The target is an OmpR/PhoB-type domain-containing protein from Massilia, with this sequence: MDAGAPVPYSISFLDYELLPGQRRLLRAGRELAIGTRAFDLLTMLAARPGEVLSNRVLMQGVWPHSVVVETNLRVQVAGLRKLLGAGARGAASPIVNVAGRGYCFTADTVLTPGAGWGRAGWPARRAA
The binder starts as a three-helix miniprotein of 64 residues: MTEEEYKLLEKNPALMAIILIEESIEILEEVIRRGGATEDQIEDLRLIGKDIISLLKEIRKALQ

Computed backbone of the complex, before any changes:
């Protein structure tokens, strides 16, 4: 997550709750272990549901101070799919590769604004 | 995975390769179930395969 951008208080999807400001991921109220890079990746994708985020955008957001290669992104995506798929009851992963374009978060989400967010640019998930 | 294991995903080529191999197997199982691969799946498998080879070369180099 870009350190200069405002973050929502929570992003809810499936039975998960992502708390970007607290850097916590909960499933059914229980905190899950998640790595720093996987957390940032999930936060970027889940904050912009339905948008295809390019590999470049994702890599710059997750590794803002390092030069990495696309292998690093694919490893984190695979790990994240495994984390989210481990809670699966046969459900498809909410992280979809769009060949030649990037990745898209396909789960329905609810974003809850944090303190200090302006309402003018903050929909309560209107794309539905 | 534990938090320590997540940190290894950034640095340990063997763990990185294992996760990508597991991902490729999941994709192939879906291809078999569907009776064919999508363009997205073919591109995924191609790139993951290149990643795995590159990681295996890193492991071989580290053993020398």
């Amino acid at each position: 997550m870009d350190a200069g951008a405002p973050v929502p208080y929570s992003i809810s999807f499936l039975d998960y709750e992502l708390l970007p400001g607290q850097r916590r991921l909960l499933r059914a109220g229980r905190e899950l272990a998640i790595g720093t890079r996987a957390f940032d990746l999930l936060t970027m994708l889940a904050a912009r549901p339905g948008e295809v985020l390019s590999n470049r955008v994702l890599m710059q957001g997750v590794w803002p101070h390092s030069v990495v290669v696309e292998t690093n992104l694919r490893v984190q995506v695979a790990g994240l799919r495994k984390l989210l798929g481990a809670g699966a009851r046969g459900a498809a992963s909410p992280i979809v590769n769009v060949a030649g374009r990037g990745y898209c978060f396909t789960a329905d989400t609810v974003l809850t604004p944090g303190a200090g967010w302006g309402r003018a640019g903050w929909p309560a998930r209107r794309a539905a | 995975m534990t938090e320590e294991e997540y940190k290894l995903l950034e640095k340990n080529p063997a763990l990185m390769a294992i996760i990508l191999i597991e991902e490729s197997i999941e994709i192939l199982e879906e291809v078999i179930r569907r009776g064919g691969a999508t363009e997205d799946q073919i591109e995924d498998l191609r790139l993951i395969g290149k990643d795995i080879i590159s990681l295996l070369k890193e492991i071989r180099k580290a053993l020398q």
Every structure and every outcome below is computed: a structure prediction model's confidence in the interface stands in for a laboratory measurement, and nothing has been tested at the bench.

Trial 1 changes one residue near the start of the binder's helix 1, and the parent, meaning the best design so far, is the starting design itself. What is the binding verdict on Glu3Lys?

Result: Indifferent, with no real change in predicted binding, so the parent stays. Glu3 has no steady contact with the target, and Lys3 only grazes the target's Ile34. Reversing a charge probably matters little where the side chain has so little to meet.

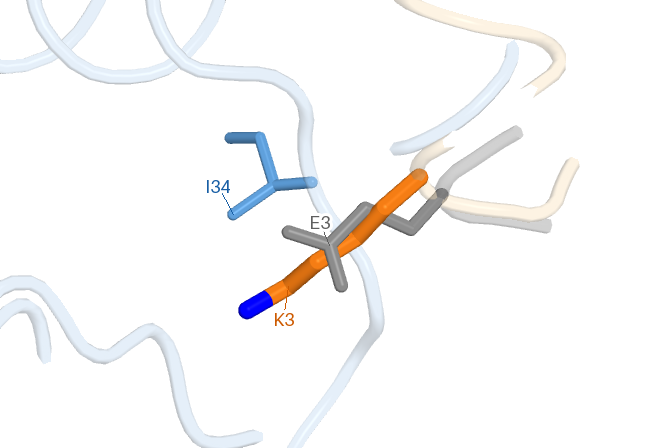
Glu3Lys beside the target's Ile34, with the old side chain in gray, the new one in orange and the target in blue. Here and below, any dashes link polar atoms that lie close in one sampled model; the text follows the consensus of the predictions, so the two can differ.

Trial 2 makes two substitutions in the same parent, one in helix 1 and one in helix 3. What does Tyr6Lys + Leu47Asp do to binding?

Result: Decline, and a large one by prediction; the parent stays. In the parent, Tyr6 lies against the target's Ile34 and Gly35, while Leu47 rests on its Arg74. The model no longer settles on a reliable complex, so there are no new contacts to read. Putting charges in place of two largely hydrophobic side chains may be costly, but the pair cannot say which one matters more.

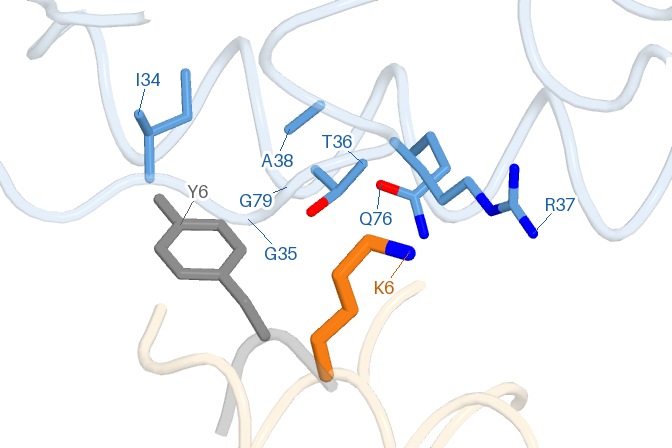
Tyr6Lys in binder helix 1, with the target's Ile34, Gly35, Thr36, Arg37, Ala38, Gln76 and Gly79.

Trial 3 moves to helix 2. After Leu20Ser, does binding to the target go down?

Result: Yes, it goes down, and far down, in the model's estimate. The parent is kept. Leu20 packs against the target's Arg74 and Val75; with Ser20, no dependable pose remains. Serine is smaller and more polar, so the likely loss is hydrophobic contact.

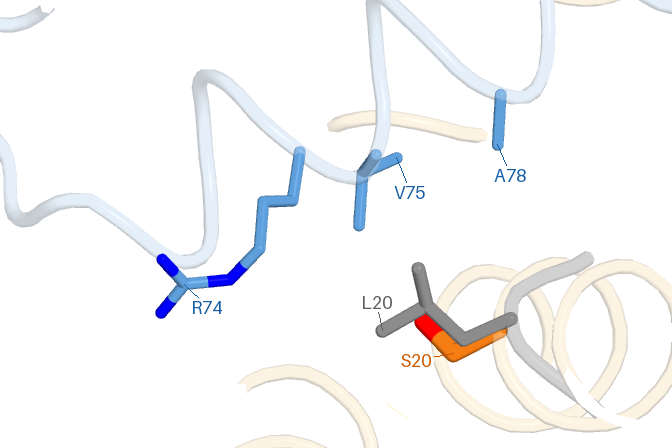
Leu20Ser laid onto the earlier design's pose, near the target's Arg74, Val75 and Ala78.

Trial 4 returns to position 20 with a different residue and adds a change in helix 3. Is binding preserved in the Leu20Thr + Asp51Gly variant?

Result: No, it is predicted to be greatly reduced, and the parent stays. Leu20 has the contacts just described, and Asp51 hydrogen-bonds to the target's Thr71 and forms a salt bridge with its Arg74. Again the model offers no trustworthy pose. Threonine, like serine, is smaller and more polar than leucine, which may hurt here too, but glycine also removes the acid at 51, so the blame cannot be divided.

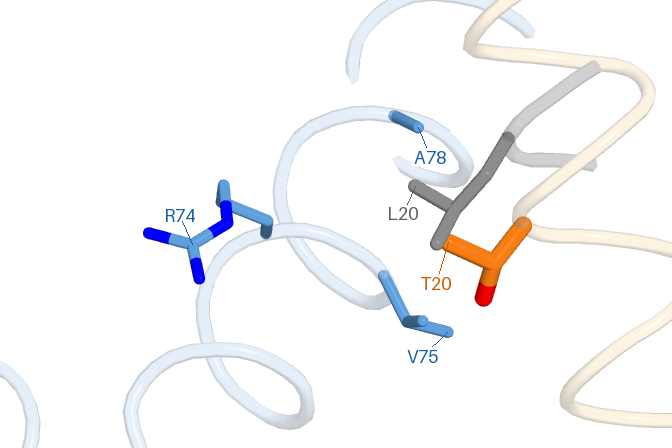
Leu20Thr laid onto the earlier design's pose, near the target's Arg74, Val75 and Ala78.

Trial 5 strips a side chain from helix 1. With Glu10Gly, does binding to the target get worse, or does it get better?

Result: Worse, most likely, so the parent is unchanged. Glu10 packs on the target's Arg37 and pairs with it in a salt bridge. Gly10 has no side chain to do either and merely brushes Asn72. Losing an acid that faces a positively charged arginine is the probable reason.

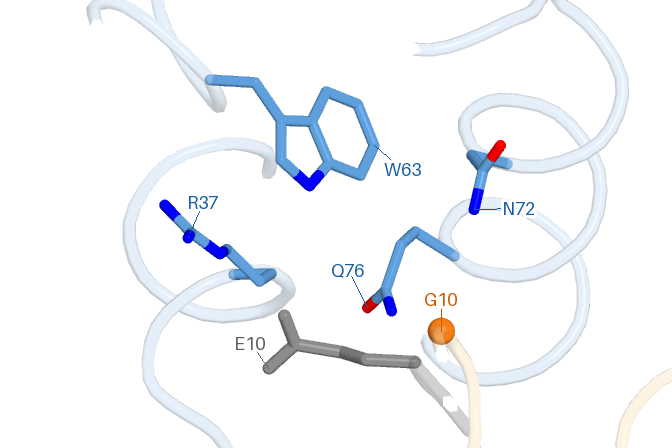
Glu10Gly with the target's Arg37, Trp63, Asn72 and Gln76.

Trial 6 pairs a helix 2 substitution with one already met in helix 3. What is the verdict on Met16Gln + Leu47Asp?

Result: Unfavorable: weaker predicted binding, and the parent holds. Yet Gln16 still packs on the target's Val75, as Met16 does, and Asp47 still packs on Arg74 while adding a salt bridge to it. The listed contacts therefore do not explain the decline. The loss of hydrophobic character at both positions is one possibility, though the two effects are not separated.

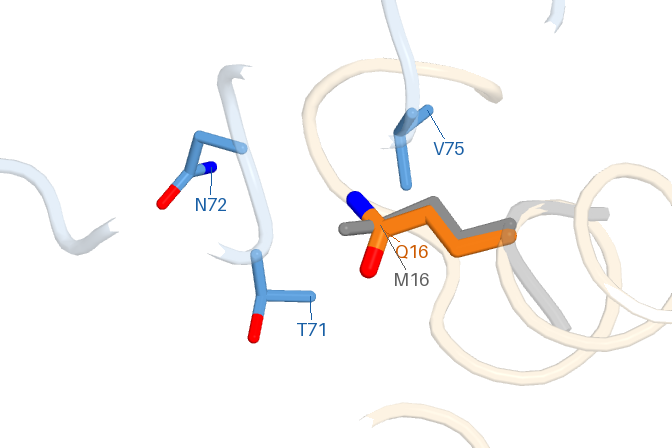
Met16Gln with the target's Thr71, Asn72 and Val75.

Trial 7 works on helix 3 alone, at its beginning and further along. What is the consequence of Asp40Tyr + Leu55Ile?

Result: Decline, again a large one by prediction, and the parent stays. Asp40 packs on the target's Val98 and hydrogen-bonds to the backbone of Ala99. Tyr40 packs on Val96 and Val98 but loses that hydrogen bond. Position 55 hardly meets Thr71 before or after. Elsewhere, Leu20 loses its packing on Arg74 and Asp44 its packing on Asn97, while Glu23 gains packing on Arg81. The bulky ring at 40 may disturb its surroundings, but the pair leaves this unproven.

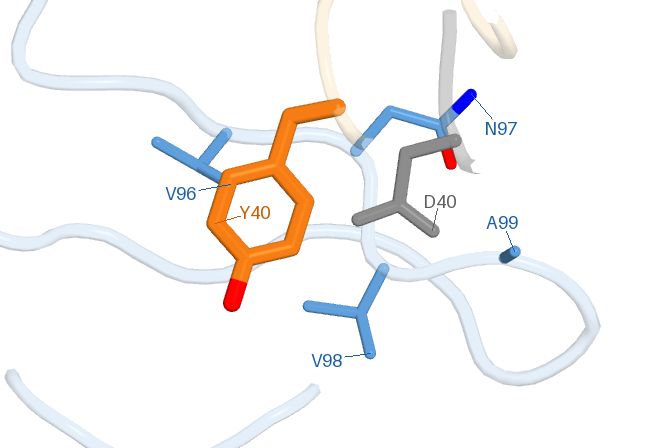
Asp40Tyr with the target's Val96, Asn97, Val98 and Ala99.

Trial 8 changes two neighbors in helix 1. After Leu9Gln + Glu10Asn, is binding going down?

Result: Yes, down, according to the prediction, and the parent remains. Leu9 packs on the target's Val75, whereas Gln9 just touches Gln76. Asn10 loses both the packing and the salt bridge with Arg37, leaving faint contact with Asn72 and Gln76. Binder Ile19 also lets go of Ala78. Asparagine carries no charge to pair with arginine, which probably contributes, but the share due to Leu9Gln is unknown.

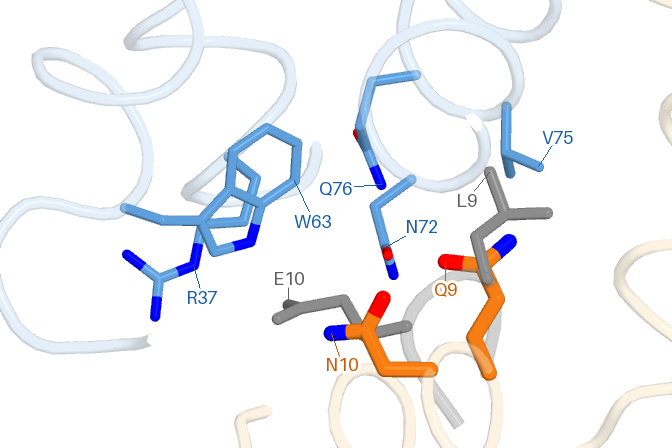
Leu9Gln + Glu10Asn with the target's Arg37, Trp63, Asn72, Val75 and Gln76.

Trial 9 revisits position 40 with a much smaller change. Is binding preserved with Asp40Asn?

Result: Preserved and improved, by prediction, so this variant becomes the parent. Asp40 packs on the target's Val98 and hydrogen-bonds to the backbone of Ala99. Asn40 keeps both, and adds a hydrogen bond to the backbone of Asn97 and packing on that residue. An uncharged amide of similar size probably suits this stretch of exposed backbone better than an acid.

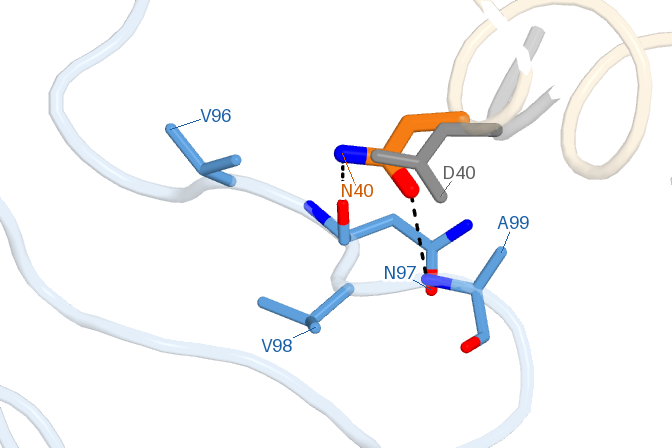
Asp40Asn with the target's Val96, Asn97, Val98 and Ala99.

Trial 10 starts from the Asn40 parent and stays in helix 3. Does binding get worse or better with Asp44Thr?

Result: Most likely neither, so the parent does not change. Asp44 forms a salt bridge with the target's Arg81, and hydrogen-bonds to and packs on Asn97. Thr44 keeps only the hydrogen bond, and Asn40 loses its packing on Asn97. The salt bridge at 44 seems to add little to the prediction in this setting.

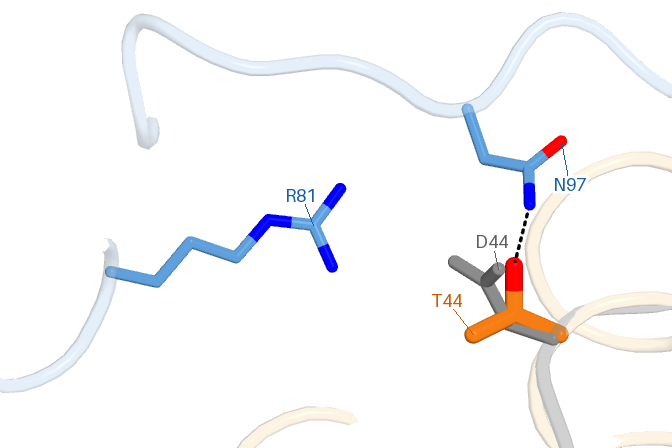
Asp44Thr with the target's Arg81 and Asn97.

Trial 11 combines helix 1 and helix 3. What is the verdict on Tyr6Trp + Asp44Glu?

Result: Favorable: stronger predicted binding, and both substitutions enter the parent. Tyr6 packs on the target's Ile34 and Gly35. Trp6 keeps these, reaches Ala38, Gly79 and Leu83, and hydrogen-bonds to the backbone of Ala33. Glu44 retains the salt bridge with Arg81 and the packing on Asn97, but not the hydrogen bond. Binder Met1 gains packing on Gly79, while Asn40 loses its packing on Asn97. Tryptophan's larger aromatic surface may help, though the pair does not isolate it.

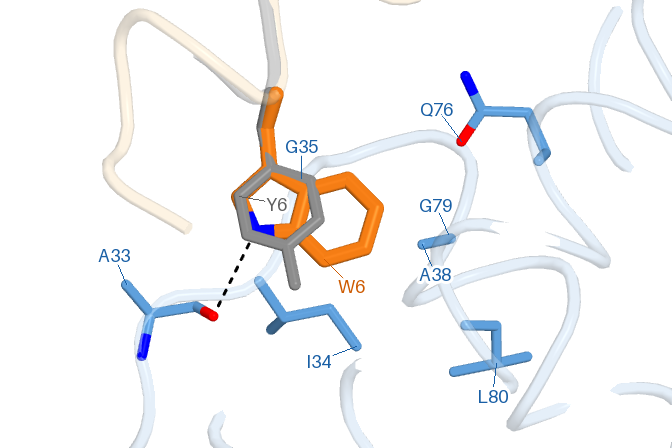
Tyr6Trp with the target's Ala33, Ile34, Gly35, Ala38, Gln76, Gly79 and Leu80.

Trial 12 returns to position 3 in this new parent. What does Glu3Asp do?

Result: None: the predicted binding is about level, and the parent stays. Glu3 only grazes the target's Ile34, but Asp3 packs on Gly35 and Thr36 and hydrogen-bonds to Thr36, both side chain and backbone. The whole pose shifts. Met1 trades Gly79 for Val75, Gln76 and a backbone-to-backbone hydrogen bond with Gly35, while Trp6 loses Ile34 and its hydrogen bond to the backbone of Ala33. Gains and losses may simply offset.

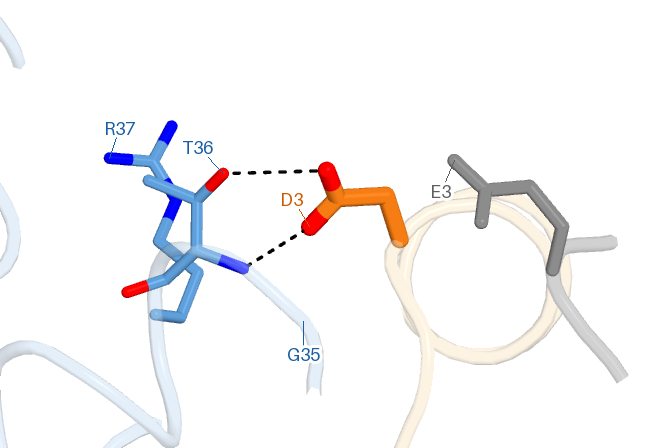
Glu3Asp with the target's Gly35, Thr36 and Arg37, the old binder laid onto the new pose.

Trial 13 tests position 9 alone. After Leu9Tyr, does binding go down?

Result: Yes, it is predicted to go down, and the parent is kept. Both Leu9 and Tyr9 pack on the target's Val75; the only listed loss is Met1's packing on Gly79. That explains little. Tyrosine is bulkier and carries a polar hydroxyl, so it may fit less comfortably.

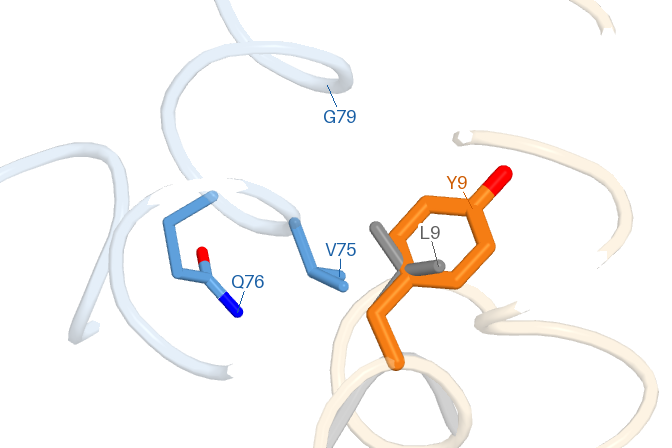
Leu9Tyr with the target's Val75, Gln76 and Gly79.

Trial 14 puts the same aromatic residue into helix 2. Is binding preserved with Ile19Tyr?

Result: No, it is sharply reduced in the prediction, and the parent stays. Ile19 packs on the target's Val75, Ala78, Gly79 and Lys82; Tyr19 barely meets Val75 and Gln76. The pose shifts, taking Met1 off Gly79 and Trp6 off Ile34 and the Ala33 backbone, though Trp6 finds Arg37 and Trp63. The larger ring probably does not fit where isoleucine sits.

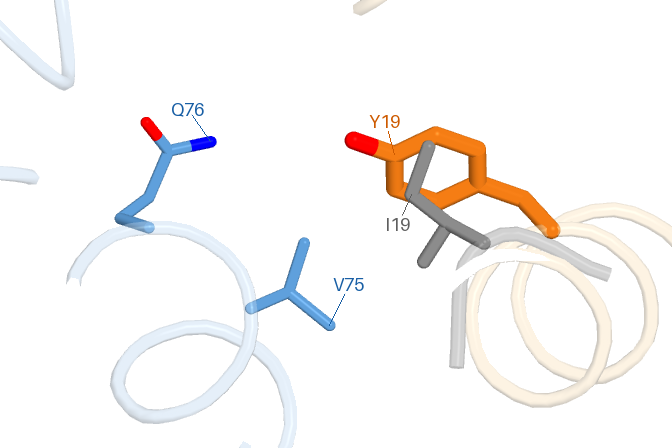
Ile19Tyr with the target's Val75 and Gln76, the old binder laid onto the new pose.

Trial 15 replaces the parent's tryptophan with an acid. Which way does binding move with Trp6Glu, toward worse or toward better?

Result: Most likely neither, so Trp6 stays in the parent. Its broad packing and its hydrogen bond to the backbone of Ala33 give way to packing on the target's Gly35 and Arg37 and hydrogen bonds to the backbone of Thr36, Arg37 and Ala38. Met1 gains Val75, Gln76 and a backbone-to-backbone hydrogen bond with Gly35, while Glu10 loses packing on Arg37 and Ile19 loses Ala78 and Gly79. Polar contacts may be compensating for lost hydrophobic ones.

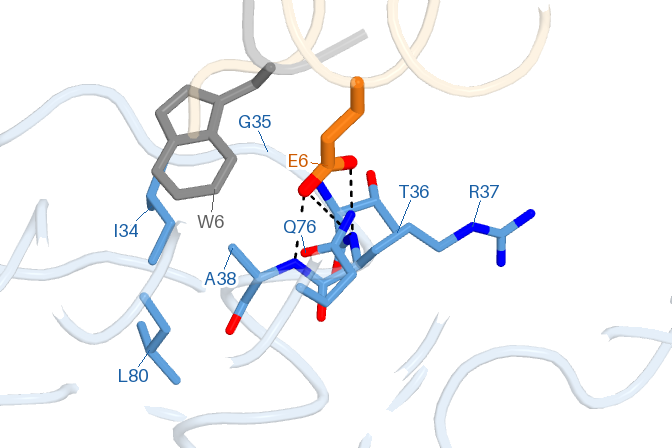
Trp6Glu with the target's Ile34, Gly35, Thr36, Arg37, Ala38, Gln76 and Leu80.

Trial 16 asks about position 40 once more. What is the verdict on Asn40Leu?

Result: Unfavorable: weaker predicted binding, and Asn40 remains. Asn40 hydrogen-bonds to the backbone of the target's Asn97 and Ala99. Leu40 packs on Ala99 instead, and neighboring Glu43 loses its own packing there. A leucine side chain cannot hydrogen-bond, which is the likely cost.

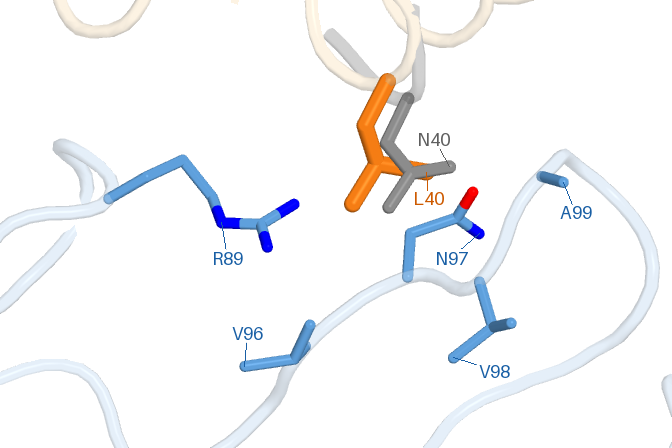
Asn40Leu with the target's Arg89, Val96, Asn97, Val98 and Ala99.

Trial 17 shortens an acid in helix 2. What is the effect of Glu23Asp?

Result: Improvement, by prediction, and Asp23 joins the parent. Both residues pack on the target's Ala78 and form a salt bridge with Arg81, so the contacts do not show why. The shorter acid may simply fit better.

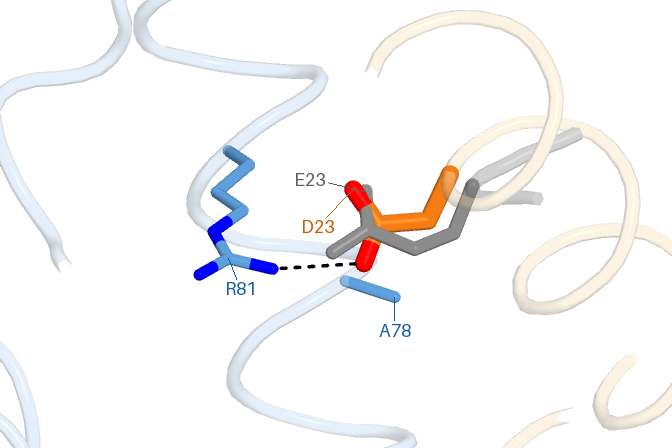
Glu23Asp with the target's Ala78 and Arg81.

Trial 18 makes the same kind of exchange at the far end of helix 2. After Glu30Asp, does binding go down?

Result: No, it stays about level in the prediction, and the parent is unchanged. Glu30 and Asp30 alike only skim the target's Ala92, so there is probably little contact for the substitution to alter.

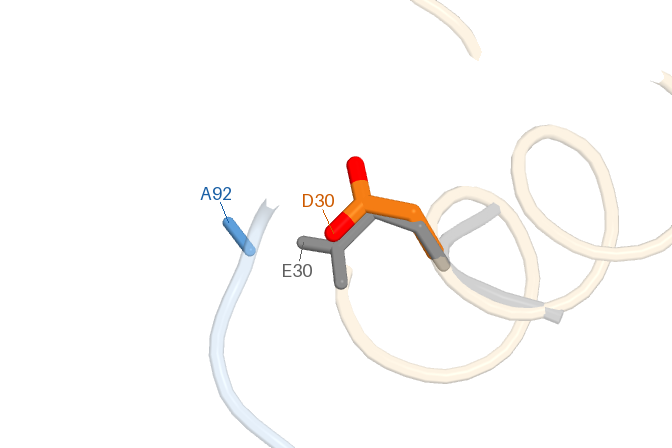
Glu30Asp with the target's Ala92.

The overall best is therefore the parent from trial 17, carrying Tyr6Trp, Glu23Asp, Asp40Asn and Asp44Glu, and predicted to bind far better than the starting design: MTEEEWKLLEKNPALMAIILIEDSIEILEEVIRRGGATENQIEELRLIGKDIISLLKEIRKALQ

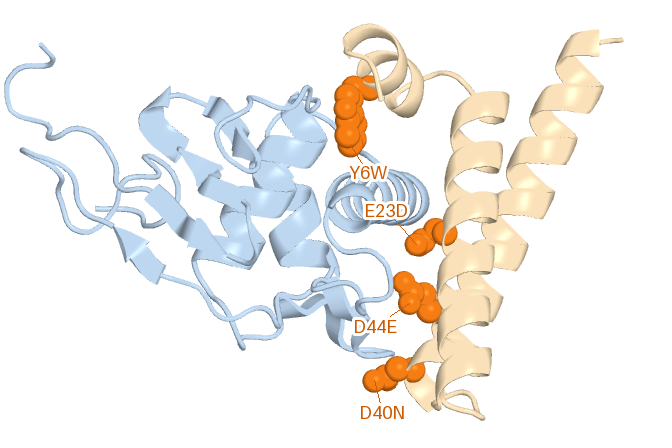
The whole final complex, target in pale blue and binder in pale orange, with the side chains that differ from the start as orange spheres.

What, then, does this target want from a binder? The predictions favor a hydrophobic center, with leucine at 9 and 20 and isoleucine at 19, facing the target's Val75 and its surroundings. Tyrosine is unfavorable at 9 and 19, and serine at 20. Around that center, the predictions favor acids facing the target's basic residues: glutamate at 10 for Arg37, and aspartate at 23 for Arg81. At 40 they favor asparagine, which hydrogen-bonds to the target's backbone; leucine there is worse, and tyrosine fared badly in a pair.

Other lessons stay open. Tryptophan at 6 and glutamate at 44 arrived together, and glutamate at 6 or, in an earlier parent, threonine at 44 made little difference. Methionine at 16, leucine at 47 and aspartate at 51 were changed only in losing pairs, so keeping them is prudent rather than proven. Positions 3 and 30 tolerate the changes tried. Above all, the predictions advise against polar or oversized replacements in the hydrophobic center, and against removing the acid that faces Arg37.